Fitting a nanobody to an archaeal DUF3368 protein, mutation by mutation

The target is a DUF3368 domain-containing protein from archaea, and the binder is a nanobody of 121 residues. Every structure and every outcome here is computed; the changes in binding are forecasts, not laboratory measurements. Residues are numbered sequentially along each chain.

Target sequence: METLIRRFENSENIDSKVLEEEIVFLAKNLEILRITGKISNDAFLDAGMIQGGLSIISNLLSQGLKTQDVKGQLKRLKDKSIVLGNSYPELDQLIESMR

Starting nanobody: QVQLQESGGGLVQPGGSLRLSCAASGRISSYDIYSWFRQAPGKEREFVAVAFGGLDSTFYADSVQGRFTVSRDDAKNTVYLQMNSLKPEDTAVYYCAILRPFSASPRYDYWGQGTQVTVSA

Backbone model:
Amino acid sequence: METLIRRFENSENIDSKVLEEEIVFLAKNLEILRITGKISNDAFLDAGMIQGGLSIISNLLSQGLKTQDVKGQLKRLKDKSIVLGNSYPELDQLIESMR
Amino acid sequence: QVQLQESGGGLVQPGGSLRLSCAASGRISSYDIYSWFRQAPGKEREFVAVAFGGLDSTFYADSVQGRFTVSRDDAKNTVYLQMNSLKPEDTAVYYCAILRPFSASPRYDYWGQGTQVTVSA
Repeated sequence: METLIRRFENSENIDSKVLEEEIVFLAKNLEILRITGKISNDAFLDAGMIQGGLSIISNLLSQGLKTQDVKGQLKRLKDKSIVLGNSYPELDQLIESMR
Repeated sequence: QVQLQESGGGLVQPGGSLRLSCAASGRISSYDIYSWFRQAPGKEREFVAVAFGGLDSTFYADSVQGRFTVSRDDAKNTVYLQMNSLKPEDTAVYYCAILRPFSASPRYDYWGQGTQVTVSA
């Protein structure tokens, strides 16, 4: 999760369509990891909340909000993804290996 | 599966205050993300505020920052929008919406019918 969010962290112009594609990738692969038992249900739920936050940001950008208007919230999601990585250290690598 | 009902709209003078409520019924989770949107006559619907469920965080459109406060009461499945220092440009129909965080779609799945807010001298 952290790796995905870092791709957008320093962008001055986040393309909402590119962010949406990453959200779809994330949702699909979290479900696969849960169904195949690679992650716990608790890990799935916690990651799902961060995914939900990214979905809000994507929606806001598509409605014409500027990247600078959502950067604070994006940073908060990144910080939560770091905390998530402390609880589930293999999660980020598991997600990124699905590319 | 989910129904949303807004209330608390009305007519108010500039500088006045209103408190909107959005009562949710049906299958509701504490992880659901509540948002307020508004639509003025002849304009596109625009974002107002969001209350993240499990993230314990809020976010506001620049036009309402510092004047509006969103809050939740999960025991009542209700979200509130406290609107202070109202201006004529805040005149709109206000909608409550829910996004489910576990969906692959980054779309709001459920919308209320809206409540009218009119700010007029």

The starting design sits on a helical surface of the target, with a greasy middle and charged residues around it. CDR3 does much of the work: the binder's Phe102 nestles against target Phe44, Leu45 and Gly48, while its Leu99 and Tyr108 lean on target Ile56. From CDR1, Tyr31 meets target Met49 and Ile33 meets Gly52 and Ile56. From CDR2, Phe52, Leu55 and Phe59 spread over target Ile56, Met49 and Leu60. This design is the first incumbent, the one each variant must beat.

True or false: the mutation arginine 107 to lysine would cost the nanobody some of its binding to the target. False; predicted binding is about the same, and the incumbent stays. Arg107, in CDR3, only grazes target Asn59, and Lys107 has no steady contact at all. There was probably little here to lose.

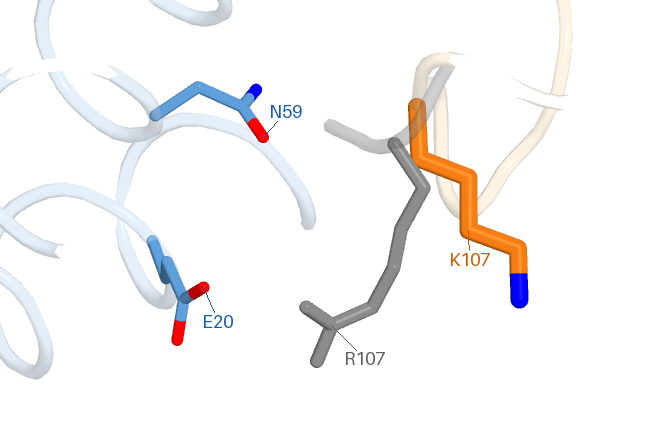
Arginine 107 to lysine in close-up, with the old side chain in gray, the new one in orange and target residues Glu20 and Asn59 in blue. Dashes in these pictures mark polar contacts in a single prediction; the text follows the consensus of the predictions, so the two can differ.

Would the nanobody bind better or worse after phenylalanine 59 to leucine and arginine 107 to serine? Neither; the prediction is similar binding, so the incumbent stays. Phe59, in CDR2, rests on target Leu60, whereas Leu59 touches Leu60 and Asp69 only lightly. Ser107 still grazes target Asn59, and the binder's Ser57 gains a hydrogen bond to target Gln73. That new bond may offset the thinner contact at 59.

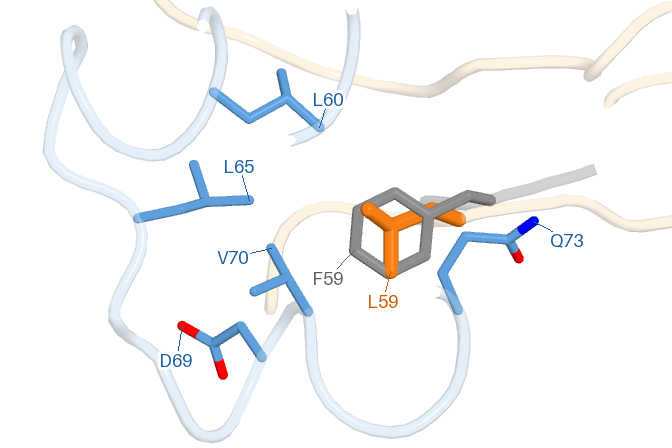
Phenylalanine 59 to leucine, shown with target residues Leu60, Leu65, Asp69, Val70 and Gln73.

Would a variant with leucine 99 to tryptophan and phenylalanine 102 to leucine bind the target less well than the incumbent? Yes, far less well by prediction, and the incumbent stays. Leu99 had target Ser55 and Ile56 as neighbors, and Phe102 had Phe44, Leu45 and Gly48. The model can't place the variant reliably, so no new contacts can be read. Tryptophan is much larger than leucine and may not fit, but the pair can't be separated.

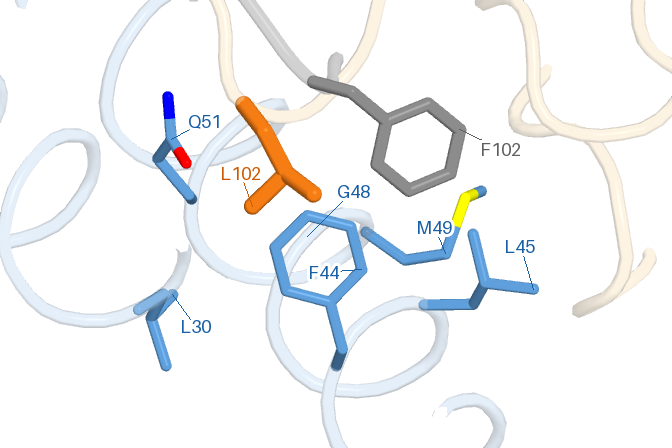
Phenylalanine 102 to leucine, shown with target residues Leu30, Phe44, Leu45, Gly48, Met49 and Gln51.

With tyrosine 31 to phenylalanine and isoleucine 33 to valine, is binding to the target tightened or loosened? Loosened, and by a wide margin in the prediction; the incumbent stays. Both CDR1 residues sat on the greasy middle, Tyr31 against target Met49 and Ile33 against Gly52 and Ile56. The changes are small, one hydroxyl and one carbon, yet the model loses its trustworthy placement. The earlier contacts don't explain so large a drop.

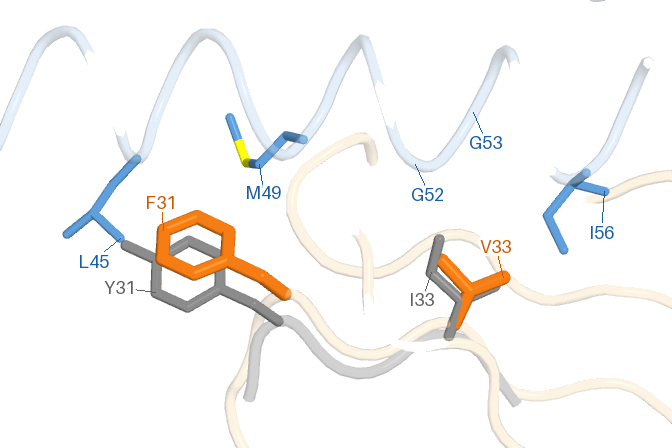
Tyrosine 31 to phenylalanine and isoleucine 33 to valine, shown with target residues Leu45, Met49, Gly52, Gly53 and Ile56.

Does a variant with serine 57 to aspartate and proline 106 to valine enhance binding to the target? Yes, it is predicted to bind better, and it becomes the new incumbent. In CDR2, Ser57 merely brushed target Gln73; Asp57 forms a salt bridge with target Arg76. In CDR3, Val106 keeps proline's contacts with target Glu20 and Ser55 and its backbone hydrogen bond to Asn59, and adds Ile23 and Ser58. The binder's Ala104 also reaches target Val24. Opposite charges plausibly help at 57, though the two mutations arrive together.

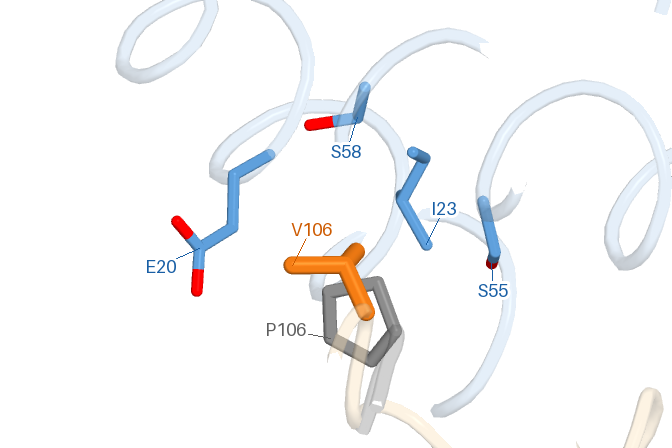
Proline 106 to valine, shown with target residues Glu20, Ile23, Ser55 and Ser58.

What do phenylalanine 59 to leucine, proline 101 to aspartate and phenylalanine 102 to tyrosine do to binding strength? It decreases greatly in the prediction, and the incumbent stays. Phe59 lay on target Leu60 and Gln73, Pro101 gave a backbone hydrogen bond to Gln51, and Phe102 filled the patch of Phe44, Leu45 and Gly48. None of this survives in a dependable model. An acid and an extra hydroxyl probably sit poorly beside that greasy patch, but the blame can't be divided.

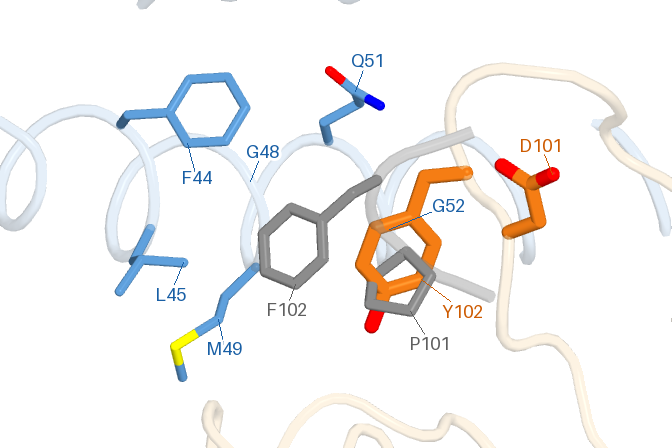
Proline 101 to aspartate and phenylalanine 102 to tyrosine, shown with target residues Phe44, Leu45, Gly48, Met49, Gln51 and Gly52.

True or false: leucine 55 to glutamine, serine 105 to threonine and valine 106 to aspartate would together cost the nanobody some of its binding. True; the predicted loss is large, and the incumbent stays. Leu55 covered target Met49 and Lys80, Ser105 skimmed Ser55, and Val106 met Glu20, Ile23, Ser55 and Ser58. The new pose is unreliable. One likely problem is Asp106, which would bring a negative charge toward target Glu20.

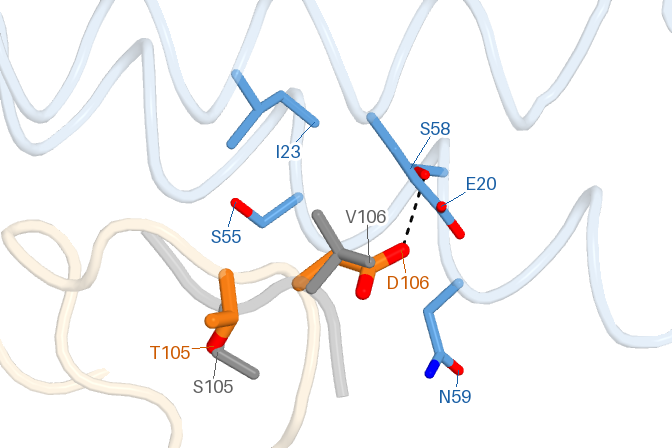
Serine 105 to threonine and valine 106 to aspartate, shown with target residues Glu20, Ile23, Ser55, Ser58 and Asn59.

Would the nanobody bind better or worse after tyrosine 31 to arginine, glycine 54 to serine and phenylalanine 102 to leucine? Better, by prediction, and all three mutations join the incumbent. Arg31 keeps target Met49, adds Leu45 and forms a salt bridge with Asp46. Ser54 grazes Met49 just as glycine did. Leu102 trades target Leu45 for Leu30, holds Phe44 and Gly48, and gains a backbone hydrogen bond to Gln51. Some contacts from Ala104 and Val106 are lost. The charge pairing at 31 is a plausible source of the gain, not yet an isolated one.

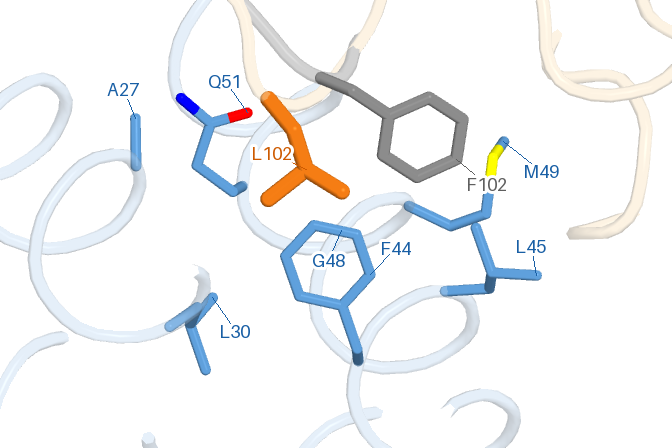
Phenylalanine 102 to leucine, shown with target residues Ala27, Leu30, Phe44, Leu45, Gly48, Met49 and Gln51.

Would a variant with aspartate 57 to glutamine and tyrosine 108 to serine bind the target less well than the incumbent? Yes, far less well in the prediction; the incumbent stays. Asp57 held its salt bridge with target Arg76, and Tyr108, in CDR3, lay over Ile56 and Asn59. Glutamine carries no charge and serine has no ring, so both interactions are probably weakened. With no firm pose, their shares can't be told apart.

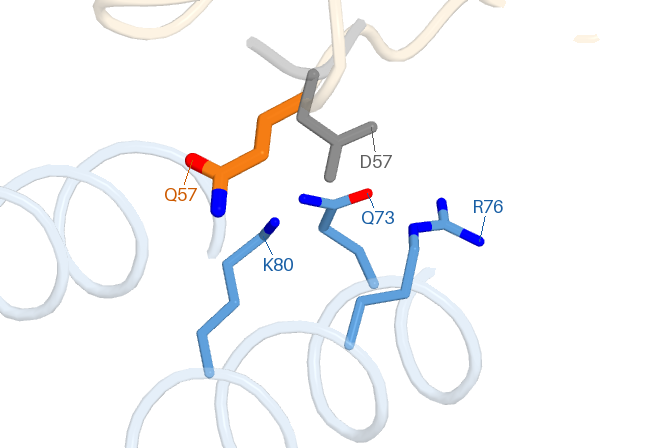
Aspartate 57 to glutamine, with the variant laid onto the earlier design's pose, shown with target residues Gln73, Arg76 and Lys80.

With arginine 31 to tyrosine, is binding to the target tightened or loosened? Loosened, the model predicts, so the incumbent keeps Arg31. Tyr31 still rests on target Leu45 and Met49, but the salt bridge with Asp46 is gone. As this is the only mutation, the loss belongs to position 31, and the missing charge pair is the likely reason.

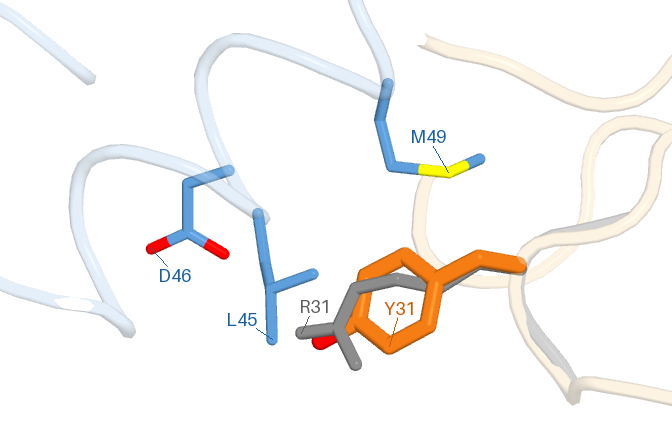
Arginine 31 to tyrosine, shown with target residues Leu45, Asp46 and Met49.

Does a variant with phenylalanine 59 to leucine, serine 103 to threonine and valine 106 to methionine enhance binding? No, predicted binding is reduced, and the incumbent stays. Leu59 keeps target Gln73 but loses Leu60. Thr103 gains a backbone hydrogen bond to Gln51, where Ser103 had only light touches on Ala27 and Gln51. Met106 retains valine's contacts and adds Ser55, while the binder's Leu102 lets go of target Leu30. The lost greasy contacts may outweigh the gains.

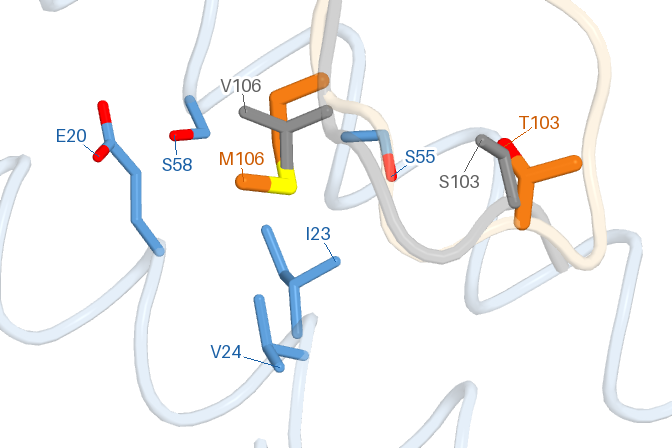
Serine 103 to threonine and valine 106 to methionine, shown with target residues Glu20, Ile23, Val24, Ser55 and Ser58.

What does phenylalanine 59 to tyrosine do to the binding strength of this nanobody? It falls steeply in the prediction, and the incumbent stays. Yet Tyr59 keeps phenylalanine's contacts with target Leu60 and Gln73, and its side chain adds a hydrogen bond to the backbone of Asp69. The contacts don't explain the result. The mutation stands alone, so the drop is its own, and a reminder that an added hydrogen bond need not mean better predicted binding.

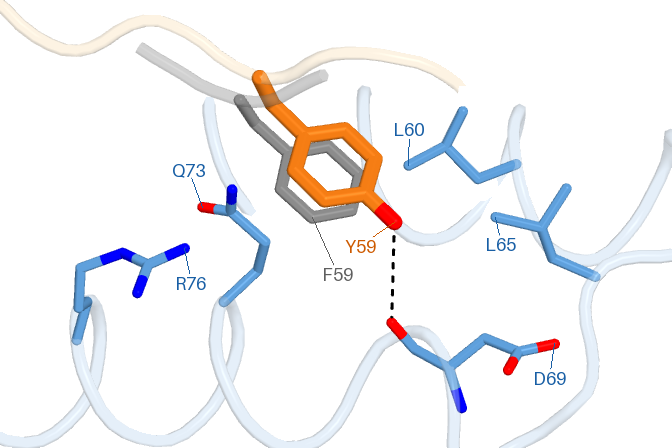
Phenylalanine 59 to tyrosine, shown with target residues Leu60, Leu65, Asp69, Gln73 and Arg76.

True or false: leucine 55 to valine, leucine 102 to isoleucine and valine 106 to glutamine would cost the nanobody some of its binding. True, with a large predicted loss; the incumbent stays. Leu55 covered target Met49 and Lys80, with a backbone hydrogen bond to Lys80. Leu102 filled the patch around Leu30, Phe44 and Gly48, and Val106 met Glu20 and Ile23. The model finds no solid placement. Valine's shorter side chain may cover less at 55, but nothing here isolates it.

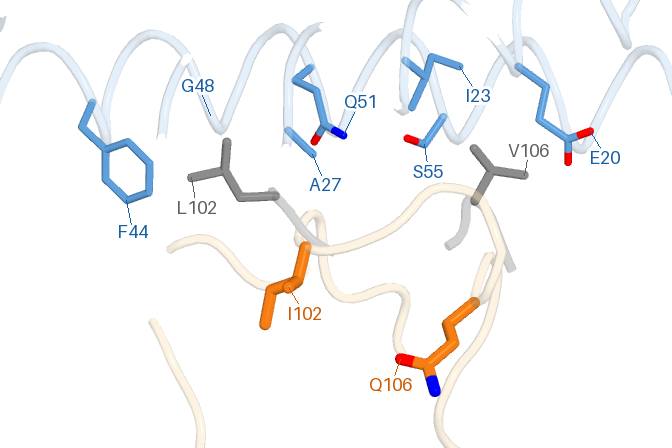
Leucine 102 to isoleucine and valine 106 to glutamine, with the variant laid onto the earlier design's pose, shown with target residues Glu20, Ile23, Ala27, Phe44, Gly48, Gln51 and Ser55.

Would the nanobody bind better or worse after leucine 55 to phenylalanine, leucine 102 to alanine and alanine 104 to lysine? Much worse, by prediction, so the incumbent stays. Phe55 adds target Ile50 to Met49 and Lys80 but drops the backbone bond to Lys80. Ala102 keeps Phe44 and its backbone bond to Gln51, gains another to Gly48, and loses its packing on Leu30 and Gly48. Lys104 lies on Ala27. Arg31 gains a salt bridge with Asp42, while Leu99 shifts from Ser55 and Ile56 to Gly52. Alanine is probably too small to fill the patch at 102.

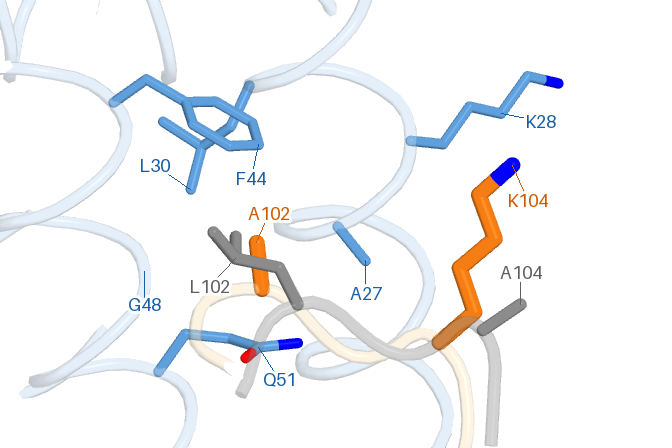
Leucine 102 to alanine and alanine 104 to lysine, shown with target residues Ala27, Lys28, Leu30, Phe44, Gly48 and Gln51.

Would a variant with glycine 53 to leucine, proline 101 to threonine and leucine 102 to histidine bind less well than the incumbent? Yes, less well in the prediction, and the incumbent stays. Leu53 gains target Met49, Leu77 and Lys80, where glycine had no steady contact. Thr101 moves from Gly52 to Gly48 and Met49. His102 bonds through its side chain to the backbone of Phe44, but gives up Leu30 and the backbone bond to Gln51. A polar ring is perhaps less at home there than leucine.

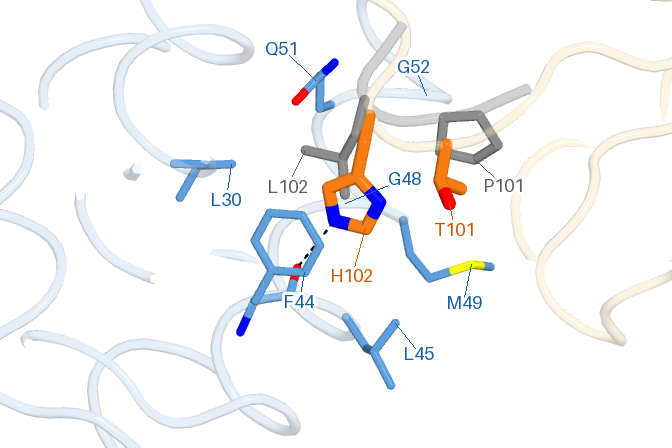
Proline 101 to threonine and leucine 102 to histidine, shown with target residues Leu30, Phe44, Leu45, Gly48, Met49, Gln51 and Gly52.

With arginine 31 to isoleucine, phenylalanine 52 to valine and aspartate 57 to glutamine, is binding tightened or loosened? Loosened, according to the prediction; the incumbent stays. Ile31 rests on target Gly48 and Met49 without the salt bridge to Asp46. Val52 keeps Ile56 but loses Gly53 and Gln73, and Gln57 only grazes Gln73 and Arg76. A new salt bridge joins the binder's Asp56 to target Lys80. Losing two charge pairs at once is the likeliest cost.

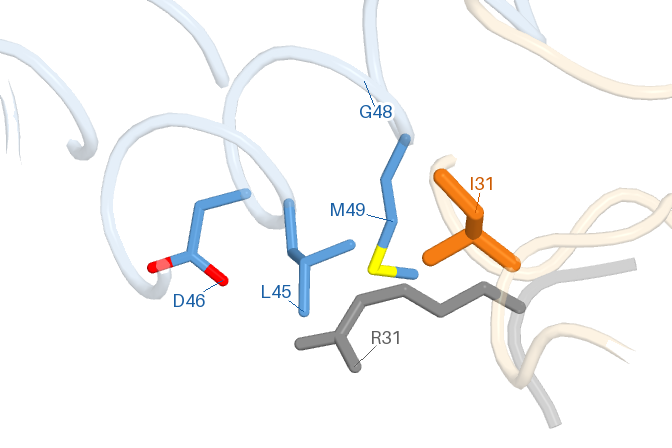
Arginine 31 to isoleucine, shown with target residues Leu45, Asp46, Gly48 and Met49.

Does serine 103 to arginine enhance binding of the nanobody to the target? Yes, by a large predicted margin, and Arg103 enters the incumbent. Its backbone makes a hydrogen bond to target Gln51, but its long side chain has no target partner. Nearby, Leu102 gains Leu45 and Val106 gains Ser55. These modest changes don't account for the size of the gain; Thr103 made the same backbone bond in a weaker variant.

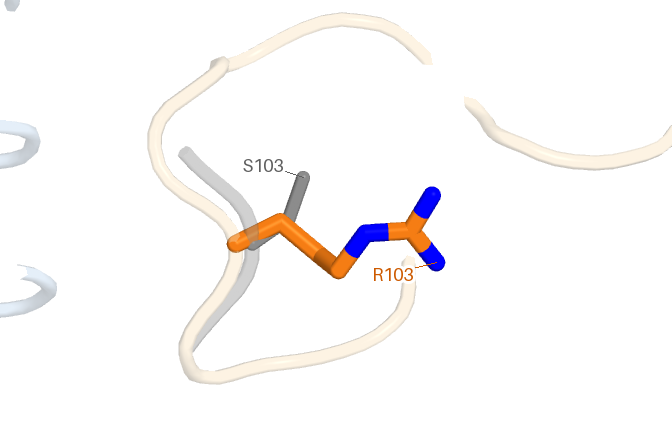
Serine 103 to arginine, with no target residue close enough to be drawn.

What does valine 106 to serine do to binding strength? It is predicted to be essentially unaffected, so the incumbent keeps Val106. Ser106 loses target Ile23 but bonds to Glu20 through both backbone and side chain, keeps its backbone bond to Asn59, and still touches Ser55. Elsewhere, small contacts come and go. The new polar bonds plausibly make up for the lost greasy contact.

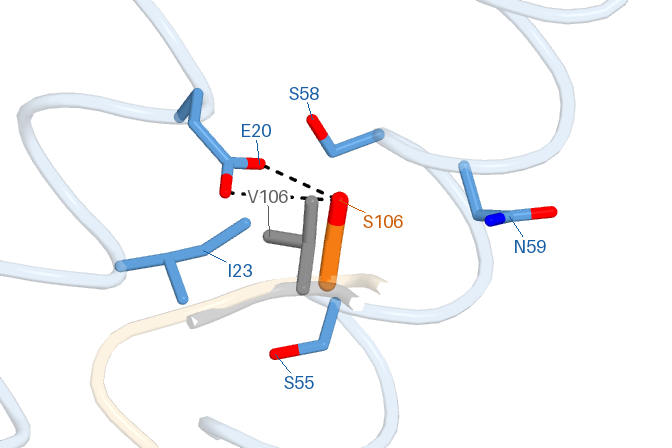
Valine 106 to serine, shown with target residues Glu20, Ile23, Ser55, Ser58 and Asn59.

The best design overall is therefore the incumbent with Arg103. It differs from the start by tyrosine 31 to arginine, glycine 54 to serine, serine 57 to aspartate, phenylalanine 102 to leucine, serine 103 to arginine and proline 106 to valine, and is predicted to bind far better.

Final nanobody: QVQLQESGGGLVQPGGSLRLSCAASGRISSRDIYSWFRQAPGKEREFVAVAFGSLDDTFYADSVQGRFTVSRDDAKNTVYLQMNSLKPEDTAVYYCAILRPLRASVRYDYWGQGTQVTVSA

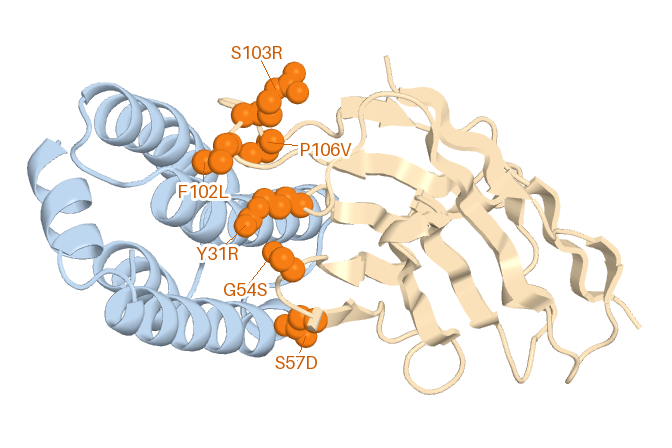
The whole final complex, with the target in pale blue, the binder in pale orange and the side chains that differ from the start as orange spheres.

What does this target want from a binder? The predictions favor a greasy core with well-placed charges around it. At 102, a side chain that fills the patch of target Leu30, Phe44, Leu45 and Gly48 suits best: phenylalanine and leucine both serve, while tyrosine, isoleucine, alanine and histidine appear only in weaker variants, always with other changes. Ile33, Phe52, Leu55, Leu99 and Tyr108 support this core around target Met49 and Ile56. Every variant that altered one of them fared worse, though never with that mutation alone.

At 31, the predictions favor arginine facing target Asp46; tyrosine alone is worse. At 57, they lean toward aspartate facing target Arg76, less securely, because it was never tested alone. Position 59 prefers phenylalanine to tyrosine, with leucine unresolved. Position 106 accepts valine or serine about equally, but an acid near target Glu20 looks unwise. Arginine at 103 is strongly favored for reasons the contacts leave open, and 107 appears tolerant. The things to avoid are giving up the charge pair at 31, underfilling or adding polarity to the patch at 102, and trusting a new contact to mean stronger predicted binding.